Scientist: The target is a DUF910 family protein from Bacilli, or possibly one domain of it.

Its sequence: MKTVYDVRQLLKKYGTFVYTGDRIGDIELMEMEIDDLFSYKFIHQDDYTFAKLILRKERTRLSRREEKW

The starting antibody Fv: VH: EVKLEESGGGLVQPGGSMKLSCVASGFTSDFIEINWVRQSPEKGLEWVAEIQAYEDLEVTYYAESVKGRFTISSDKSKRSVYLQMNNLRAEDTGIYFCSLDDGGDEYWGQGTLVTVSS VL: QAVVTQESALTTSPGETVTLTCRSSTGAVTDEHYANWVQEKPDHLFTGLIGGTNNRVPGVPARFSGSLIGDKAALTITGAQTDDEAIYFCALISSDDYVFGGGTKLTVL

Structure prediction before any mutation:
């Protein structure tokens, strides 16, 4: 698991779809859903850690691009 | 200004071990992503390993050719990333670079030479 | 394992526009591949140019731009300079791997 696409596939497995048209907002909602799946023990520590870092990396990258404009 | 410096390269016999270091400074993101990449005349640029860290979370990735032999790790207090290389082979010979991804901006060090030879 | 393919060599002249391409054996290159472009000059001096398809690294001249053209990632140099003579590598994320192309040697005559 390495990309936002992989995280979307993980969320889809548990019936979650996050597509609002706001890229940063979508990342934030996906982080919340990942936190919920972990807290309810639907996913293990490894999947949680990979997903959190993937989503945090993407949020940082998108925020940096917006600041440049 | 982002700066990277690799160290720890040298001559080692096949089956031996070596530890490389990468010291990074000047980056602004609280998300750390560092890669080891090696260059050889025969294979060109080859990705070796990656470490990502954010707060107390850390993940690692390895190229298939080095899994089980190499370990990437970090020491956040020293702004350092390490590559522990065990059971070295001739094909591991090359110039090893660390690279930093700082919020989508990629920076490279000068490299450290590793020679695996009898 | 994905194979990333680049032109082996290209020749251009000062002031001309040249485009280098980066192809994946697994299919079309998209923003999910996070295409990176890196310049190598003698002796093994690597400089990051473009990250995430089109994001120019701070300090990189504006004549360098990244894009997707058809099924490939592309690096375009608009108004090439003699100092742009170098080897250019692309890298793509494929599965959990980071995969480099073979590099394109750009000659500026």
């Amino acid at each position: 698991m390495k990309t936002v696409y992989d995280v979307r596939q993980l969320l889809k497995k548990y019936g979650t779809f996050v597509y609002t048209g706001d890229r940063i907002g979508d990342i934030e909602l996906m982080e919340m859903e990942i936190d919920d799946l972990f807290s309810y023990k639907f996913i293990h520590q490894d999947d949680y850690t990979f997903a959190k870092l993937i989503l945090r990396k993407e949020r940082t990258r998108l925020s940096r691009r917006e600041e440049k404009w | 200004e982002v700066k990277l410096e690799e160290s720890g390269g040298g001559l080692v016999q096949p089956g031996g071990s070596m530890k490389l270091s990468c010291v990074a400074s000047g980056f602004t993101s609280d998300f750390i992503e560092i890669n080891w990449v090696r260059q050889s005349p025969e294979k060109g640029l080859e990705w070796v390993a990656e470490i990502q860290a954010y707060e107390d979370l850390e993940v690692t990735y390895y190229a298939e050719s080095v899994k089980g032999r190499f370990t990437i790790s970090s020491d956040k207090s020293k702004r350092s990333v390490y590559l522990q290389m065990n059971n070295l082979r001739a094909e591991d010979t090359g110039i090893y670079f660390c690279s930093l991804d700082d919020g989508g901006d990629e920076y490279w060090g000068q490299g450290t030479l590793v020679t695996v030879s009898s | 394992q994905a194979v990333v393919t680049q032109e082996s060599a290209l020749t251009t002249s000062p002031g001309e526009t040249v485009t280098l391409t980066c192809r994946s054996s697994t299919g079309a290159v998209t923003d999910e591949h996070y295409a990176n472009w890196v310049q190598e000059k003698p002796d093994h001096l690597f400089t990051g140019l473009i990250g995430g398809t089109n994001n120019r690294v701070p300090g990189v001249p504006a004549r360098f731009s990244g894009s997707l053209i058809g099924d490939k990632a592309a690096l375009t140099i608009t108004g090439a300079q003699t100092d742009d003579e170098a080897i250019y590598f692309c890298a793509l994320i494929s599965s959990d791997d980071y995969v480099f192309g073979g590099g394109t040697k750009l000659t500026v005559l």

What is the site like?

Colleague: It combines the N-terminus, including M1 and K2, with a helical stretch running from hydrophobic F50 and L53 to basic R56, K57, R61, R64, R65 and K68. Numbering is sequential along each chain; antibody residues carry VH or VL, and unprefixed ones are the target's. All structures and binding outcomes here are computed, not measured.

Scientist: What does VH Y54N + V59T + G103D do to the starting template?

Colleague: Predicted binding is reduced. VH Y54 rests against R56, and VH V59 against T49, F50 and L53. Asparagine gives up R56, threonine keeps only F50, and VH D103 merely grazes the target as the pose shifts. Lost hydrophobic packing is a plausible cause.

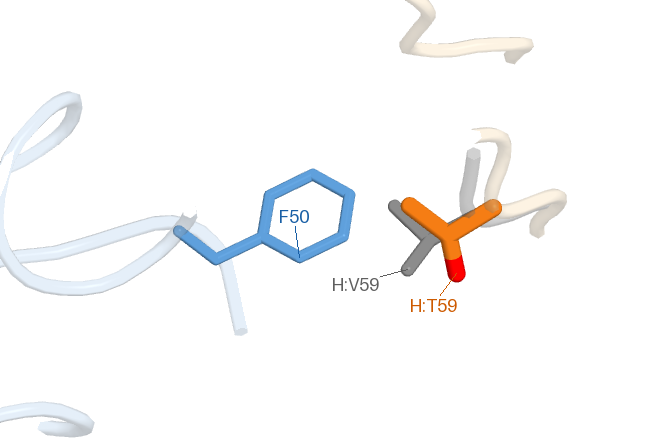
VH V59T near target F50, with the old binder laid onto the new pose; the old side chain is gray, the new orange and the target blue. The close-ups each come from a single predicted structure, whose polar contacts are dashed; the text goes by what most predictions agree on, which may be fewer bonds.

Scientist: And VH E58D + VL S95N?

Colleague: It ranks worse. The old residues only brush the target, and their replacements make no lasting contact. Elsewhere, VH F31 leaves L53 and R56, and VH L57 leaves T49, so the harm may be indirect.

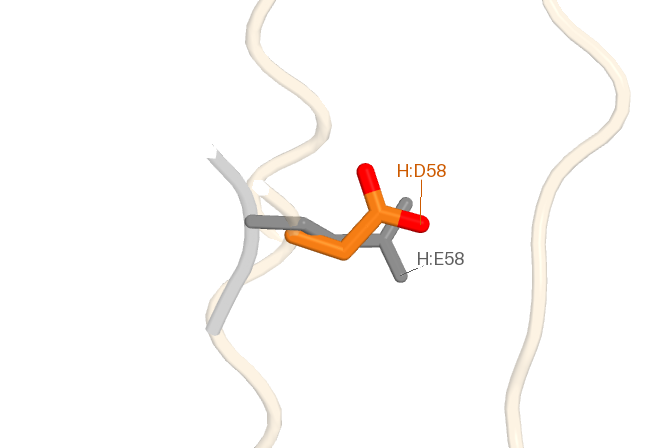
VH E58D, with the old binder laid onto the new pose and no target residue close enough to draw.

Scientist: What about VL N55E + S95Y?

Colleague: Predicted binding is essentially unchanged, so the template stays. VL 55 trades a hydrogen bond to K68 for packing and a salt bridge with R65, apparently an even exchange. VL 95 still only skims K2.

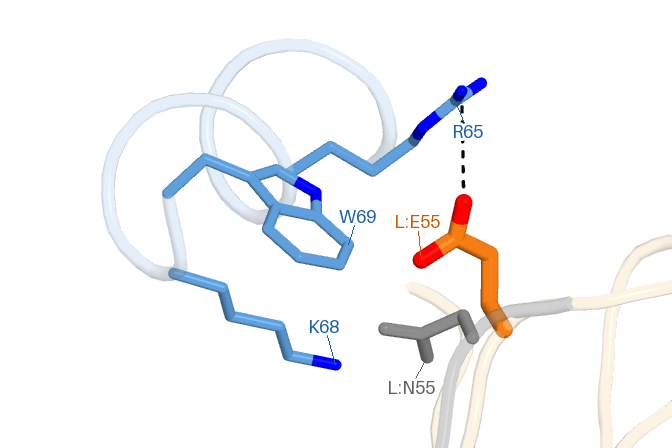
VL N55E with target R65, K68 and W69.

Scientist: How does VH E58P + VL N55G fare?

Colleague: It is far less likely to bind, by the model. No reliable pose emerges, so contacts cannot explain why. Glycine removes the side chain that bonded to K68, and proline could strain CDR-H2.

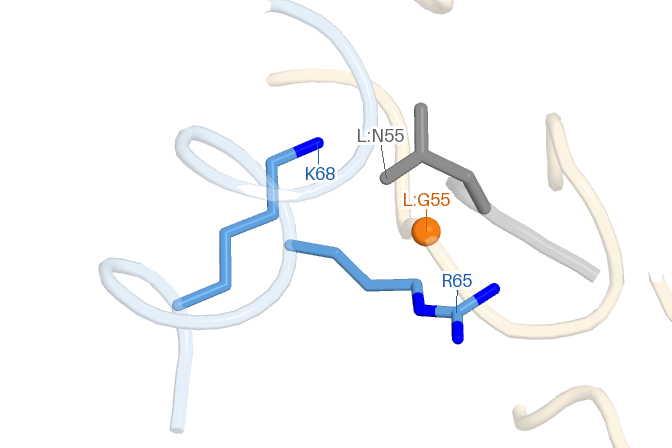
VL N55G with target R65 and K68.

Scientist: And VH Q52L + VL N55F?

Colleague: Predicted binding is improved, and this variant becomes the template. VH L52 settles against L53, which glutamine hardly reached. VL F55 gives up the K68 hydrogen bond to lie against R65. Leucine suits a hydrophobic neighbor, and aromatic rings can stack on arginine, so either mutation may contribute.

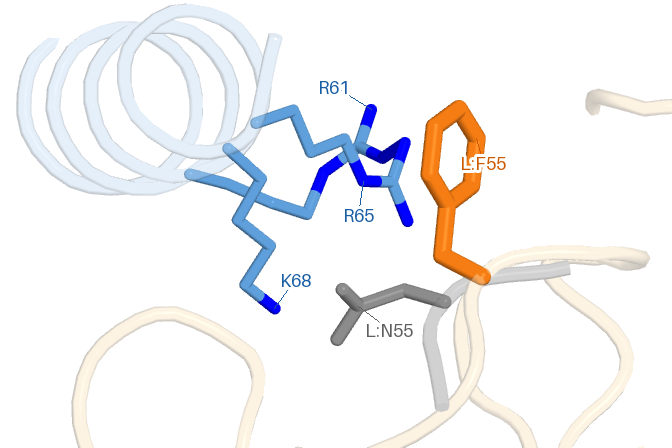
VL N55F with target R61, R65 and K68.

Scientist: What follows from VH E58S + VL Y34E + G51N?

Colleague: Predicted affinity rises, and all three mutations are kept. VL Y34 lay against T3 and R61; glutamate instead forms a salt bridge with R61. VH 58 and VL 51 remain marginal contacts, making the charge pair the likeliest explanation, though it is not isolated. The gain comes despite VH D105 losing its bridge to K68.

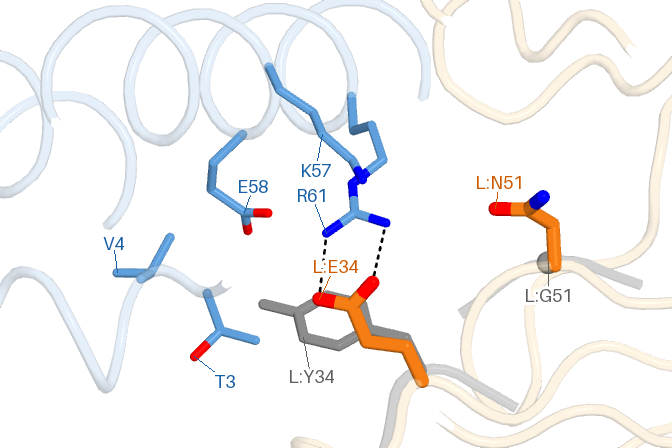
VL Y34E + G51N with target T3, K57, E58 and R61.

Scientist: Then VH E33D + S58E + VL T30G + I93A?

Colleague: It ranks about level and is not kept. VH D33 preserves the K57 salt bridge despite being shorter, and VH E50 also reaches K57. VL A93 loosens isoleucine's packing against K2 and T3, perhaps offsetting that. The other two positions stay peripheral.

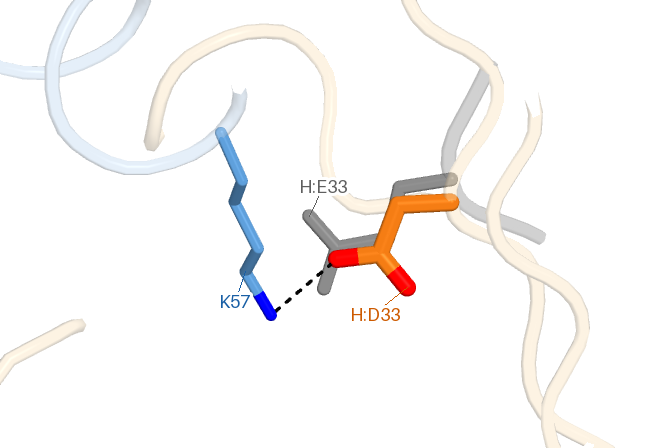
VH E33D with target K57.

Scientist: What happens with VH Y54D + L57Y?

Colleague: The pair is predicted to be tolerated, without displacing the template. VH D54 replaces ring packing on R56 with a salt bridge and also meets L53. VH Y57 keeps T49 and L53 while adding Y48. Extra contacts need not mean a better design.

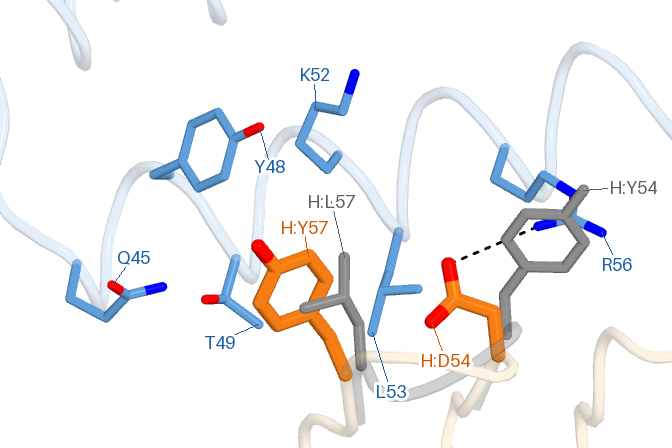
VH Y54D + L57Y with target Y48, T49, L53 and R56.

Scientist: And VH F31W + S58D + D102F?

Colleague: Predicted affinity falls sharply. VH W31 extends beyond R56 and K57 to L53 and T60, while VH D58 sits clear of the target. VH F102 leans on R64 without aspartate's salt bridge or backbone hydrogen bond. The pose shifts, separating VH Y54 from R56 and VH L57 from L53; the added bulk may disturb the fit.

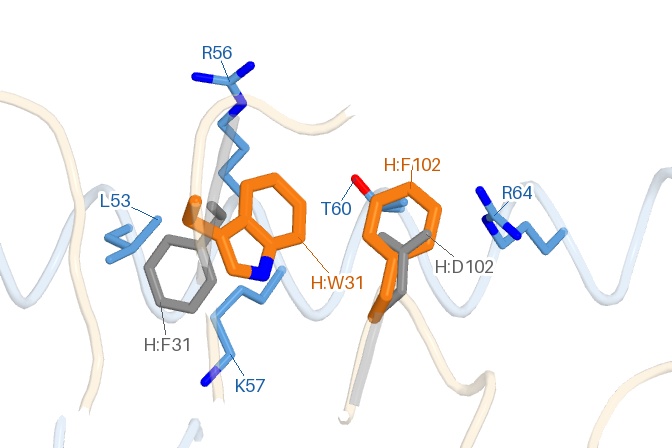
VH F31W + D102F with target L53, R56, K57, T60 and R64, the old binder laid onto the new pose.

Scientist: How about VH L57K + VL F55Y?

Colleague: Predicted binding holds steady, as does the template. VH K57 retains T49 but not L53, and VH L52 loses L53 too. VL Y55 stays against R65 and adds a hydrogen bond to K68, so losses and gains may cancel.

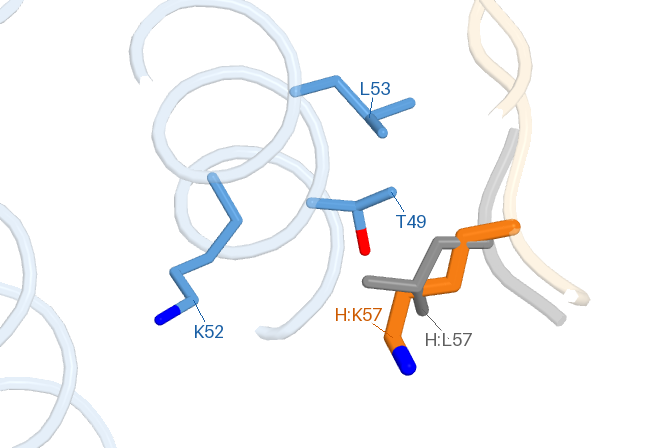
VH L57K with target T49, K52 and L53.

Scientist: What does VL E34Y + N54S + F55N do?

Colleague: It ranks about the same and is set aside. VL Y34 swaps the R61 salt bridge for packing and a hydrogen bond to E58. VL N55 returns from R65 to K68, and VL 54 remains unengaged. VH E33 now pairs with R61, which may explain why these reversions cost so little.

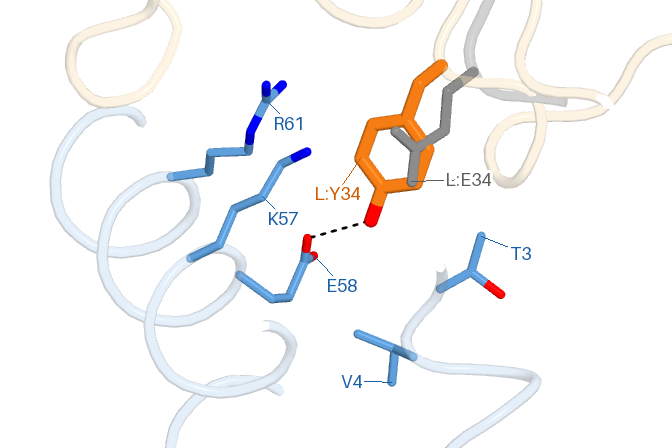
VL E34Y with target T3, E58 and R61.

Scientist: And VH L57W + VL D96N?

Colleague: Predicted affinity is about unchanged, so neither is adopted. VH W57 keeps L53 and exchanges T49 for Y48 and K52, while VH L52 slips off L53. VL N96 retains the hydrogen bond to the M1 backbone and removes a negative charge near D6, with no evident net benefit.

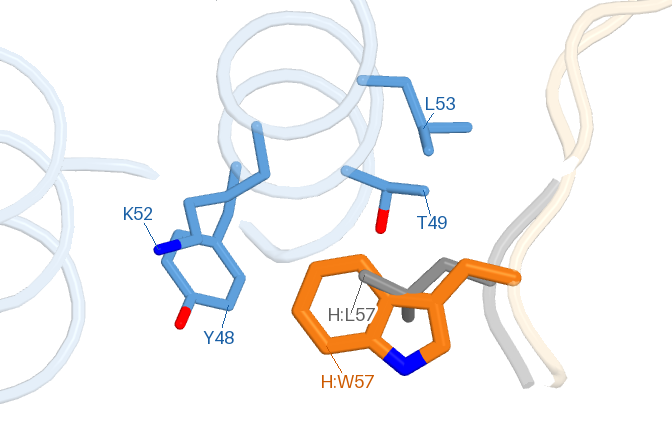
VH L57W with target Y48, T49, K52 and L53.

Scientist: What about VH E33D + G103A + G104L + VL Y98W?

Colleague: This set is predicted to be advantageous and becomes the template. Where the glycines scarcely met the helix, VH A103 now fits against T60 and R64, and VH L104 against R61 and R65. Arginine's long stem offers nonpolar surface, and covering it probably helps. VH D33 still pairs with K57, although VL 98 eases off K2 and VH D102 loses its bonds to R64.

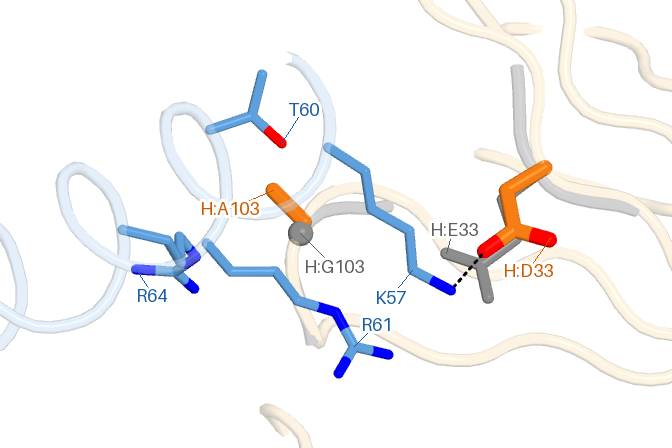
VH G103A + E33D with target K57, T60, R61 and R64.

Scientist: Then VH V59W + D101Q + VL F55Y?

Colleague: It ranks far worse. VH W59 keeps F50 but trades T49 and L53 for M1. VH Q101 replaces a salt bridge to R61 with a hydrogen bond to K57, and VL Y55 leaves R64 and K68 as the pose shifts. That tyrosine appeared in a tolerated variant, so the VH mutations are likelier culprits.

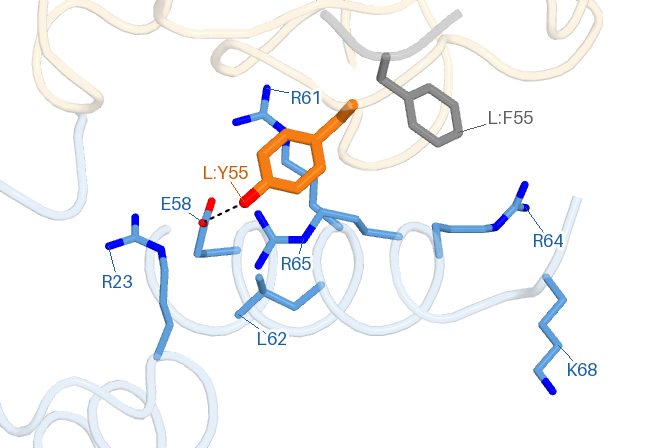
VL F55Y with target R61, R64, R65 and K68.

Scientist: How does VH F31I + Y54P + L57I + D105E do?

Colleague: By the model, it is less likely to bind. VH I31 loses the ring's contacts with L53, R56 and K57, and VH E105 loses the R64 salt bridge despite keeping its charge. VH P54 meets L53 and R56, while VH I57 keeps only L53. Shape and reach seem to matter alongside chemical class.

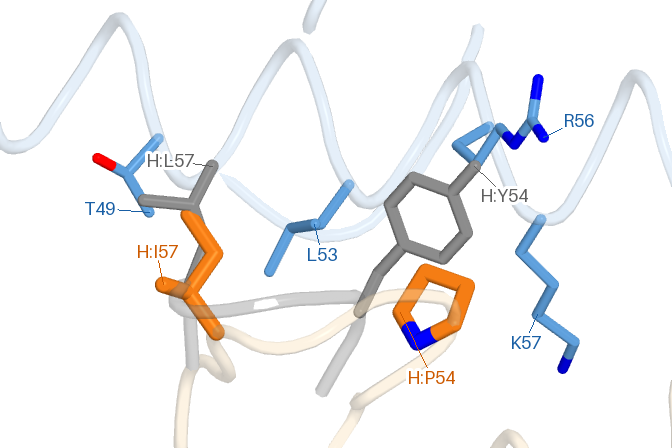
VH Y54P + L57I with target T49, L53, R56 and K57, the old binder laid onto the new pose.

Scientist: And VL E32Y + E34W + R56Y + I93H?

Colleague: The combination is predicted to be severely damaging. In the template, VL E32 contacts Y5, VL E34 pairs with R61, VL I93 covers K2 and T3, and VL R56 brushes K68. The variant has no trustworthy pose, so crowding and lost charge pairing are only guesses.

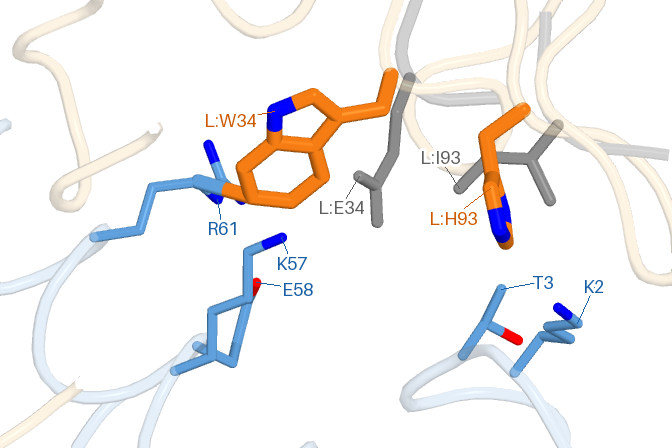
VL E34W + I93H with target K2, T3, K57, E58 and R61.

Scientist: What about VH L104F + VL F55L?

Colleague: Predicted binding is greatly reduced. VH F104 fails to take leucine's place against R61 and R65, and VL L55 keeps R65 but loses R64 and K68. Salt bridges from VH D101 to R61 and VH D105 to R64 also vanish, suggesting that this packing supports the neighboring charge pairs.

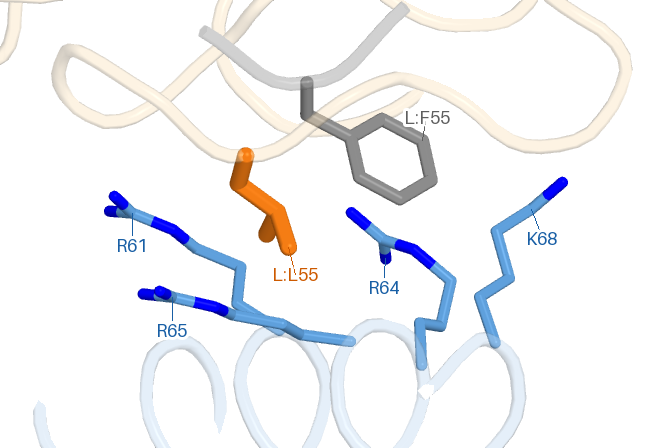
VL F55L with target R61, R64, R65 and K68.

Scientist: Which design is best overall?

Colleague: The template carrying VH E33D + Q52L + E58S + G103A + G104L and VL Y34E + G51N + N55F + Y98W. It ranks far better than the start, with a confidently predicted interface.

Its sequence: VH: EVKLEESGGGLVQPGGSMKLSCVASGFTSDFIDINWVRQSPEKGLEWVAEILAYEDLSVTYYAESVKGRFTISSDKSKRSVYLQMNNLRAEDTGIYFCSLDDALDEYWGQGTLVTVSS VL: QAVVTQESALTTSPGETVTLTCRSSTGAVTDEHEANWVQEKPDHLFTGLINGTNFRVPGVPARFSGSLIGDKAALTITGAQTDDEAIYFCALISSDDWVFGGGTKLTVL

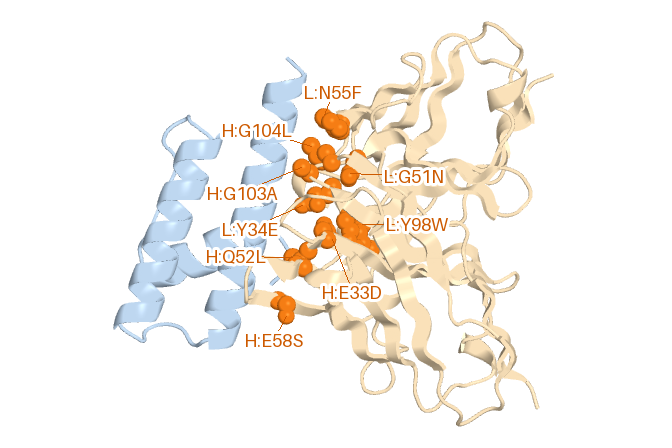
The final complex, target pale blue and binder pale orange, with side chains that differ from the start as orange spheres.

Scientist: So what does this target want from a binder?

Colleague: The predictions favor acidic side chains facing its basic ones: VH D33 and VH E50 at K57, VH D101 and VL E34 at R61, and VH D105 at R64. They also favor fitted nonpolar packing along that stretch, from small VH A103, aliphatic VH L104 and aromatic VL F55. Around L53, they favor a ring at VH 31 and aliphatic residues at VH 52 and VH 59, while VH 57 is more permissive. VH Y61 and VL I93 cover the N-terminus.

They disfavor sets that put bulkier aromatics at VH 31, VH 59, VH 102, VH 104 or VL 34, remove CDR-H3 acids, or introduce proline into CDR-H2. Because the mutations come in groups, each single-position preference remains an inference.